Minibinder substitutions against an RCK C-terminal domain-containing protein

A methionine in a loop just beyond a helix marked the binding site on the target, an RCK C-terminal domain-containing protein. The site also took in charged residues on that helix and loop residues from earlier in the chain. All structures and outcomes here were computed, not measured, and may not reflect real binding.

Target sequence: MLIKLTEVCNNNAVTSRQTFLLREIFINPHQVVMIREDFRLKELNESGMIKEGLSPDHRFSKLTINRGQSGAEIVVVGDPTTIEEILQGSGPQLLRG

Starting minibinder, 63 residues: SREKRELIRYAHEEGGVTINEILMVFDIAEFIRKELGLSKEEERRAFILILKMLIAIKAKQRQ

Here is the predicted structure of the unmutated complex.
Amino acid sequence: MLIKLTEVCNNNAVTSRQTFLLREIFINPHQVVMIREDFRLKELNESGMIKEGLSPDHRFSKLTINRGQSGAEIVVVGDPTTIEEILQGSGPQLLRG
Amino acid sequence: SREKRELIRYAHEEGGVTINEILMVFDIAEFIRKELGLSKEEERRAFILILKMLIAIKAKQRQ
């Protein structure tokens, strides 16, 4: 069973006008090792650097995903408590959204 | 803080600093805080100082 989250991805543009992309990502909750709030992204968002029109009140979490001996990291929209509740299957969810 | 938010915006929109570079400045300031045992306020001031230096470097590269 996979859980849908909103990932904040770096565009990887080489110009000074880099932007982020917000994309859906489906995560196996059993492979999430750690959740930590990403305050850098919160501050970038408050400065208008994430996405035009995005509320400055959004919070962001960095997830460490189990990949054998090393973990991959992703950043998602949502505070750590909300994300943890969603991963447990008890958090707020968009119905099949 | 407002000062920090305004500087981030200026750095990117006018100062030639990329988003990845701003993220790096966040990480540098945090590293300095941890290594020197600084307060959160001191980390904020370090961030501002480092970002101002980067803006100045970028301006010189364009001259």

At the start, the binder's first helix lay against target Glu43, Glu46, Ser47 and Met49, and its second met target Asn10, Gln18, Phe20, Arg40, Glu43 and Leu44. Every substitution was in the binder. Each mutant was made from, and compared with, the parent sequence, meaning the best design up to that point.

Mutant 1. Against the target, Asp27Ala was predicted to perform far worse than the parent sequence. Asp27, on the binder's second helix, had formed a salt bridge with target Arg40. With alanine there, the binder could not be placed reliably, which suggested that the charge pair helped anchor it.

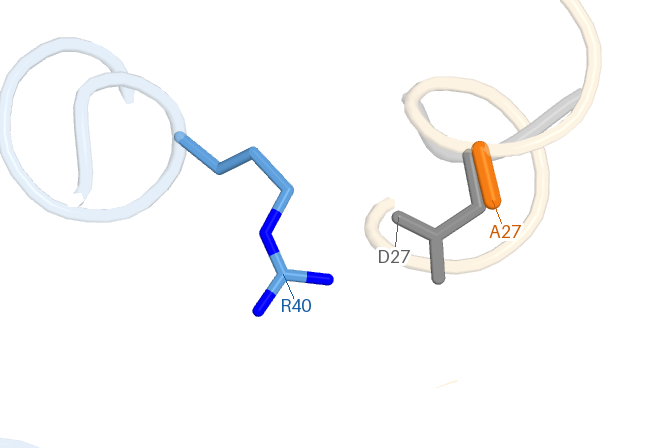
Asp27Ala beside target Arg40, with the old side chain in gray, the new one in orange and the target in blue. These views use one predicted model apiece and draw its polar contacts as dashes; the text goes by what most predictions agree on, which may be fewer bonds.

Mutant 2. For Arg5Gln+Phe26Tyr versus the parent sequence, the computed result was better. On the binder's first helix, Gln5 still touched target Glu46 and now reached Ser47, with a backbone hydrogen bond. On the second, Tyr26 kept a ring against target Arg40 and Leu44 while adding a hydrogen bond to Glu43 and a backbone one with Arg40. Binder Glu30 also formed a salt bridge with that arginine. Neither substitution could be credited alone, and both were carried forward.

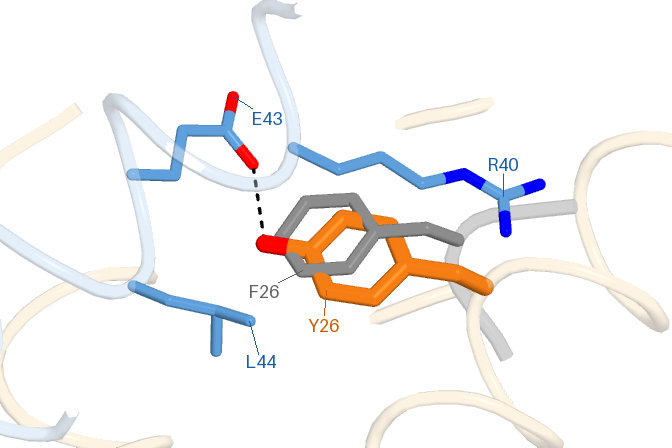
Phe26Tyr with target Arg40, Glu43 and Leu44.

Mutant 3. The predicted affinity conferred by His12Tyr+Thr18His trailed that of the parent sequence by a wide margin. Tyr12, on the binder's first helix, kept histidine's contact with target Met49, reached Thr19 and hydrogen-bonded to the Arg17 backbone. However, binder loop position 18 let go of target Ser16, and binder Gln5 and Ile8 lost packing against the target helix. Those losses may have outweighed the gains.

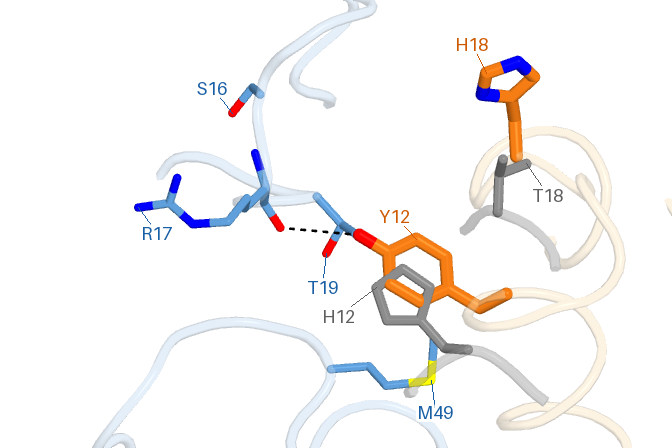
His12Tyr+Thr18His with target Ser16, Arg17, Thr19 and Met49.

Mutant 4. Lys4Arg+Ile22Ala was modelled as associating much less readily than the parent sequence. Lys4, on the binder's first helix, had made a salt bridge with target Glu43, while Ile22 on the second only grazed target Leu44. Although arginine preserved the charge, no dependable bound arrangement emerged, so the contacts could not show which substitution was responsible.

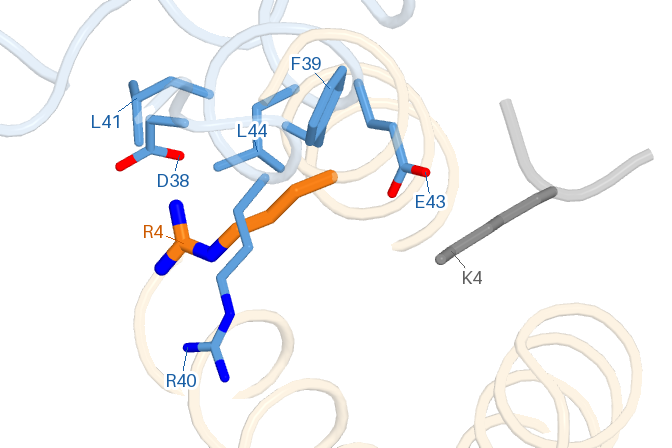
Lys4Arg laid onto the parent's pose, near target Arg40, Glu43 and Leu44.

Mutant 5. Lys4Met was set against the parent sequence, and its predicted binding was inferior. Methionine rested on target Glu43 as lysine had, but could not form the salt bridge. The positive charge therefore seemed to contribute something beyond packing.

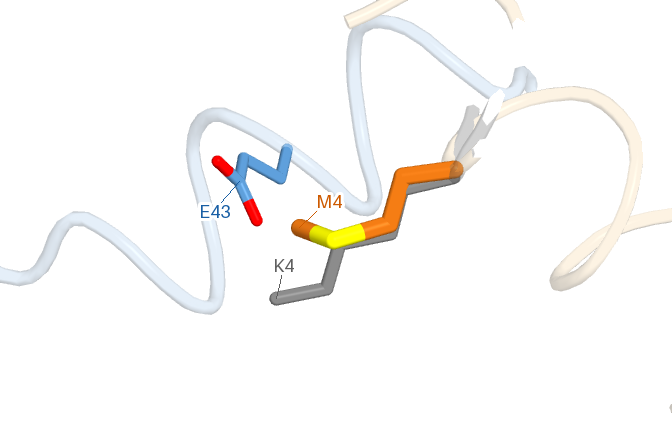
Lys4Met with target Glu43.

Mutant 6. With Arg9Lys+Tyr26Phe, the binder was expected to bind less tightly than the parent sequence. Lys9, on its first helix, settled against target Met49, which arginine had only brushed. Binder position 26 lost its hydrogen bonds with target Glu43 and Arg40, and binder Glu30 lost its salt bridge. This agreed with mutant 2 in pointing to a useful tyrosine hydroxyl, though neither mutant isolated it.

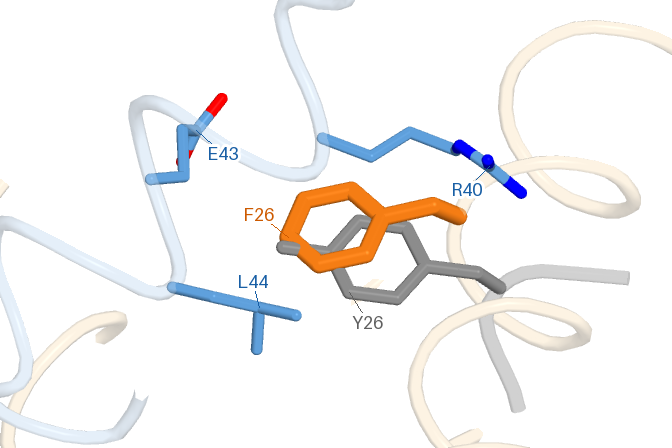
Tyr26Phe with target Arg40, Glu43 and Leu44.

Mutant 7. Against the target, His12Phe+Leu23Ser was predicted to perform better than the parent sequence. Histidine had rested only on target Met49, whereas the larger, nonpolar phenyl ring also lay along target Arg17, Gln18 and Thr19. On the binder's second helix, Ser23 replaced a loosely engaged leucine and made a backbone hydrogen bond with target Arg40. Either change could have helped, and both entered the parent sequence.

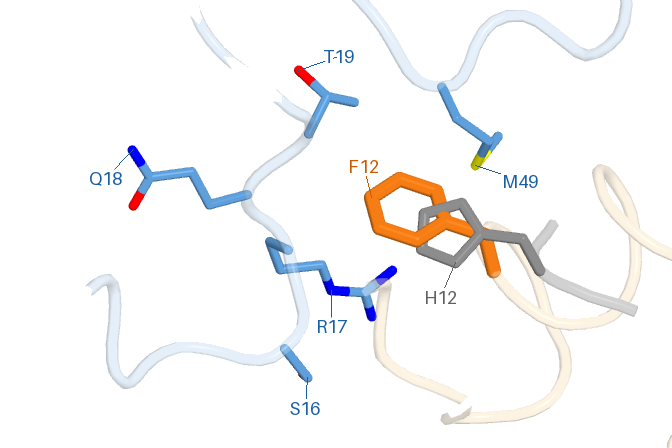
His12Phe with target Arg17, Gln18, Thr19 and Met49.

Mutant 8. For Phe12Ile versus the parent sequence, the computed result was far worse. Isoleucine kept target Met49 but gave up the loop from Arg17 to Thr19, and binder Thr18 and Ile19 also lost loop contacts. Hydrophobicity alone appeared insufficient without the reach and flat face of the ring.

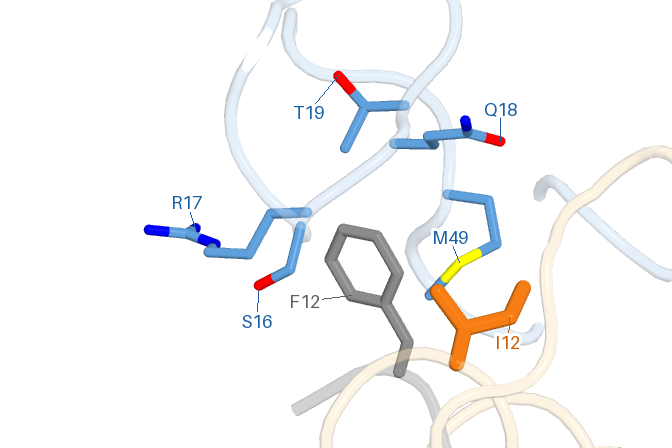
Phe12Ile with target Arg17, Gln18, Thr19 and Met49.

Mutant 9. The modelled affinity conferred by Phe12Val+Ser23Arg fell short of that of the parent sequence. Valine, like isoleucine, touched only target Met49. Binder Arg23 traded serine's bond with target Arg40 for a hydrogen bond to Asn10 and packing against Phe20. The missing ring was a plausible cause, but arginine's share could not be separated.

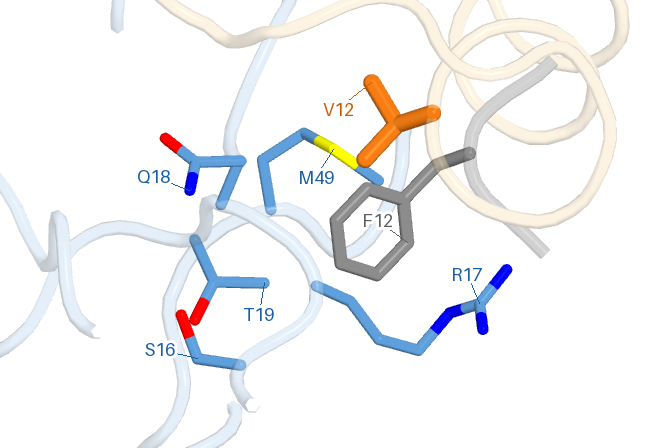
Phe12Val with target Arg17, Gln18, Thr19 and Met49.

Mutant 10. Gln5Glu+Tyr26Asp was predicted to associate far less readily than the parent sequence. The old side chains had hydrogen-bonded to target Glu46 and Glu43, respectively, and the mutant yielded no trustworthy pose. Placing carboxylates opposite those glutamates probably caused repulsion, compounded by removing the ring that had covered target Arg40 and Leu44.

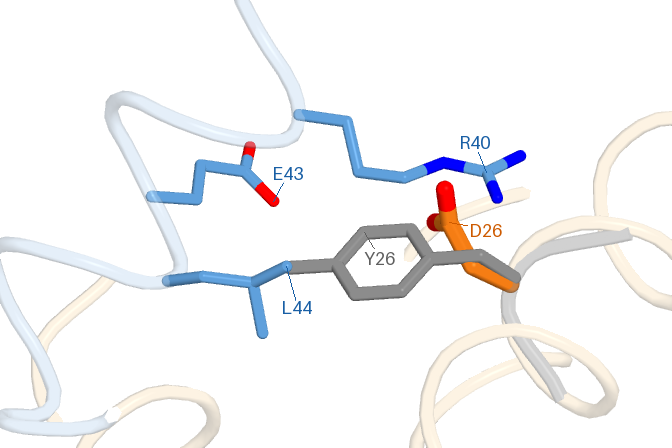
Tyr26Asp laid onto the parent's pose, with target Arg40, Glu43 and Leu44.

Mutant 11. Gln5Ile was set against the parent sequence, and its computed binding was superior. Isoleucine gave up glutamine's hydrogen bond to target Glu46 but lay across Glu43, Glu46 and Ser47, making a backbone hydrogen bond with the serine. Glutamates have nonpolar carbons beneath their charged tips, and covering these may have outweighed the contacts lost at binder positions 8, 13 and 23. The substitution was carried forward.

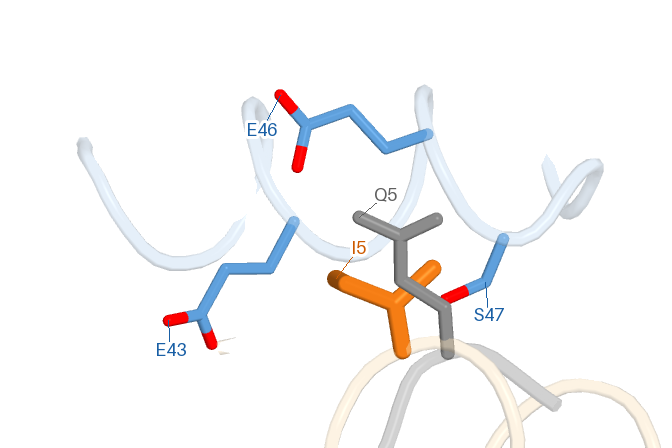
Gln5Ile with target Glu43, Glu46 and Ser47.

Mutant 12. With Ile5Gln+Phe12Tyr, the binder was expected to bind much less tightly than the parent sequence. Restoring glutamine removed packing against target Glu43 and Ser47. Binder Tyr12 hydrogen-bonded to the backbone of target Gln18, but lost the packing on that residue and the backbone bond with Arg17. The drop seemed larger than undoing mutant 11 would explain, suggesting that the added hydroxyl carried its own cost.

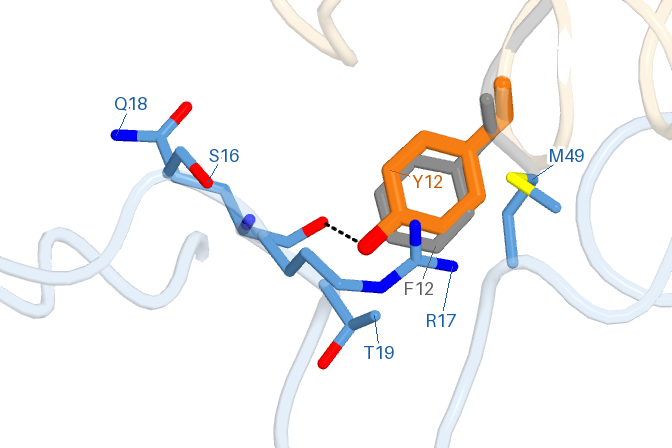
Phe12Tyr with target Arg17, Gln18, Thr19 and Met49.

Mutant 13. Against the target, Phe12Leu was predicted to perform worse than the parent sequence. Leucine held target Met49 but left the loop from Arg17 to Thr19, and binder Asn20 lost its hydrogen bond to target Asn10. Again the ring seemed necessary to span both loops. The contacts did not clearly explain why leucine cost less than isoleucine.

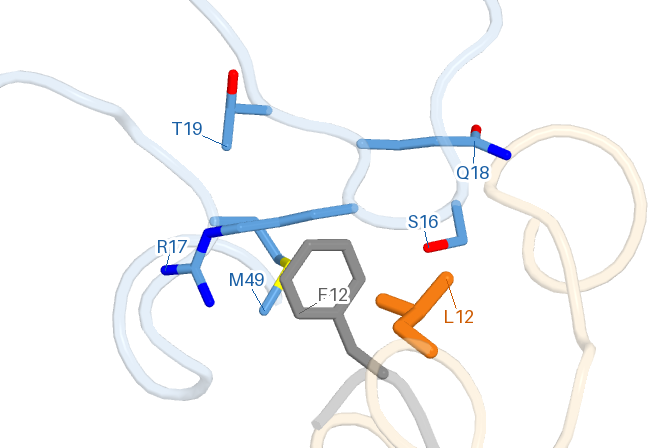
Phe12Leu with target Arg17, Gln18, Thr19 and Met49.

Mutant 14. For Ile19Ser versus the parent sequence, the computed result was worse. Ile19, at the start of the binder's second helix, had nestled against target Gln18, Thr19 and Phe20. Serine only skimmed target Thr19 and Met49, and the bond from binder Asn20 to target Asn10 disappeared. A small polar side chain probably left this patch underfilled.

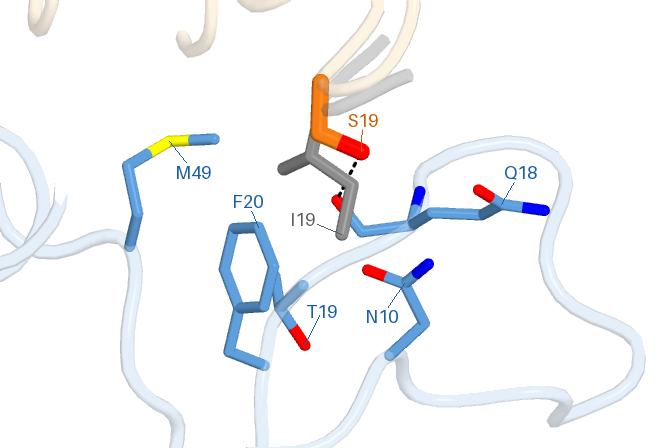
Ile19Ser with target Asn10, Gln18, Thr19, Phe20 and Met49.

Mutant 15. The predicted affinity conferred by Arg9Asn lagged far behind that of the parent sequence. Both side chains hydrogen-bonded to the backbone of target Ser47, but the binder shifted and its Glu30 lost the salt bridge with target Arg40. The shorter asparagine may have kept the local bond at the expense of the overall fit.

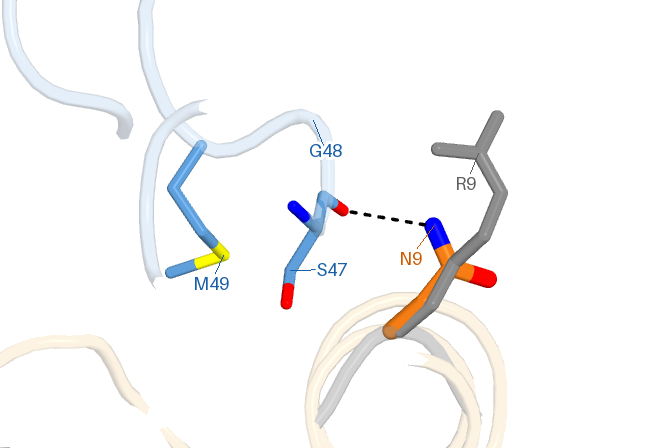
Arg9Asn with target Ser47, Gly48 and Met49.

Mutant 16. Ile8Tyr was modelled as associating far less readily than the parent sequence. Ile8, on the binder's first helix, had sat against target Ser47, and no convincing complex was obtained with tyrosine. The bulky ring may not have fitted between the helices.

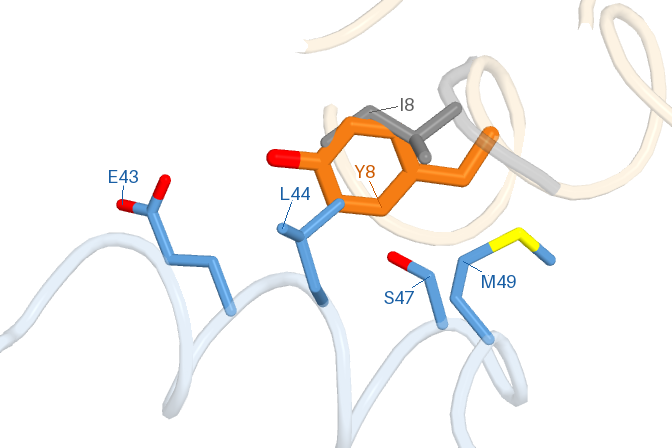
Ile8Tyr laid onto the parent's pose, with target Glu43, Leu44, Ser47 and Met49.

Mutant 17. Ile8Asn+Ser23Gln was set against the parent sequence, and its predicted binding was about the same. Binder position 8 switched from target Ser47 to Met49, while binder Ile5 also lost hold of Ser47. Binder Gln23 packed against target Phe20 and hydrogen-bonded with Arg40, both of which serine had scarcely reached in this parent. Gains and losses may have cancelled, and the parent sequence was retained.

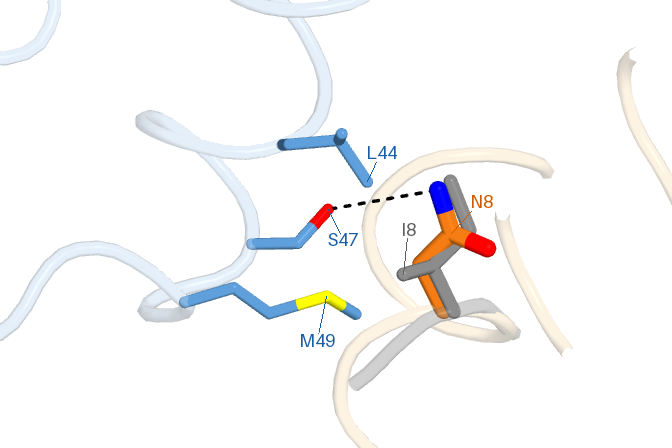
Ile8Asn with target Leu44, Ser47 and Met49.

Mutant 18. With Phe12Tyr+Ile19Thr, the binder was expected to bind less tightly than the parent sequence. Tyrosine again lacked phenylalanine's packing on target Gln18 and its backbone bond with Arg17. The new threonine kept target Gln18 and Phe20, exchanged target Thr19 for Met49 and hydrogen-bonded to the Gln18 backbone. Added polarity at either position could have accounted for the decline.

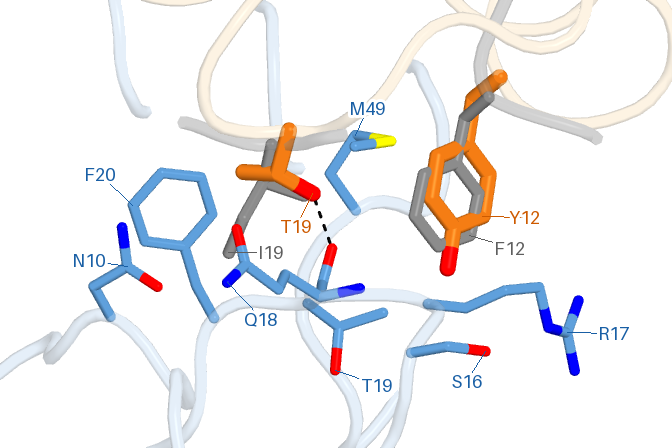
Phe12Tyr+Ile19Thr with target Arg17, Gln18, Thr19, Phe20 and Met49.

The best design overall was mutant 11, which differed from the start by Arg5Ile+His12Phe+Leu23Ser+Phe26Tyr. It was predicted to bind far better than the start, and its interface was modelled with confidence.

Final sequence: SREKIELIRYAFEEGGVTINEISMVYDIAEFIRKELGLSKEEERRAFILILKMLIAIKAKQRQ

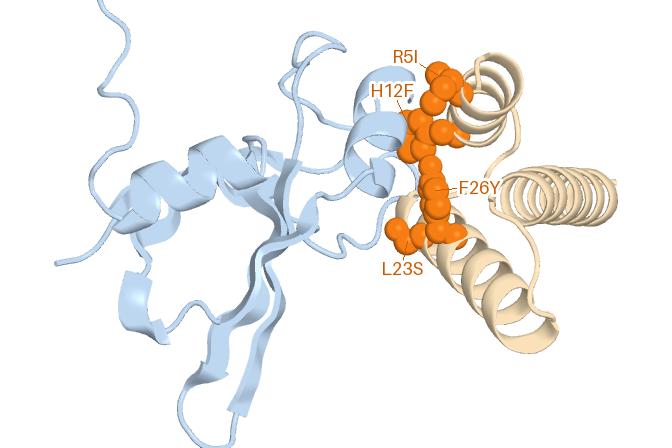
The whole final complex, with the target in pale blue, the binder in pale orange and side chains that differ from the start as orange spheres.

Along the target helix, the predictions favored complementary charges and close packing. Binder Asp27 and Glu30 paired with target Arg40, and binder Lys4 with target Glu43. Isoleucine at binder position 5 covered the helix from Glu43 to Ser47, and tyrosine at 26 combined ring packing with a hydrogen bond, although it was never tested alone. Against the target loops, the predictions favored phenylalanine at binder position 12, spanning target Met49 and the stretch from Arg17 to Thr19, together with a hydrophobic isoleucine at 19. Binder position 9 did best with its long arginine, while 23 accommodated serine or, alongside Ile8Asn, glutamine.

The predictions argued against removing the charge at binder position 4 or 27, placing acids at 5 and 26 together, or introducing a bulky ring at 8, a short side chain at 9 or a small polar one at 19. At position 12 they disfavored aliphatic side chains and probably tyrosine, which fared poorly in every pairing tried.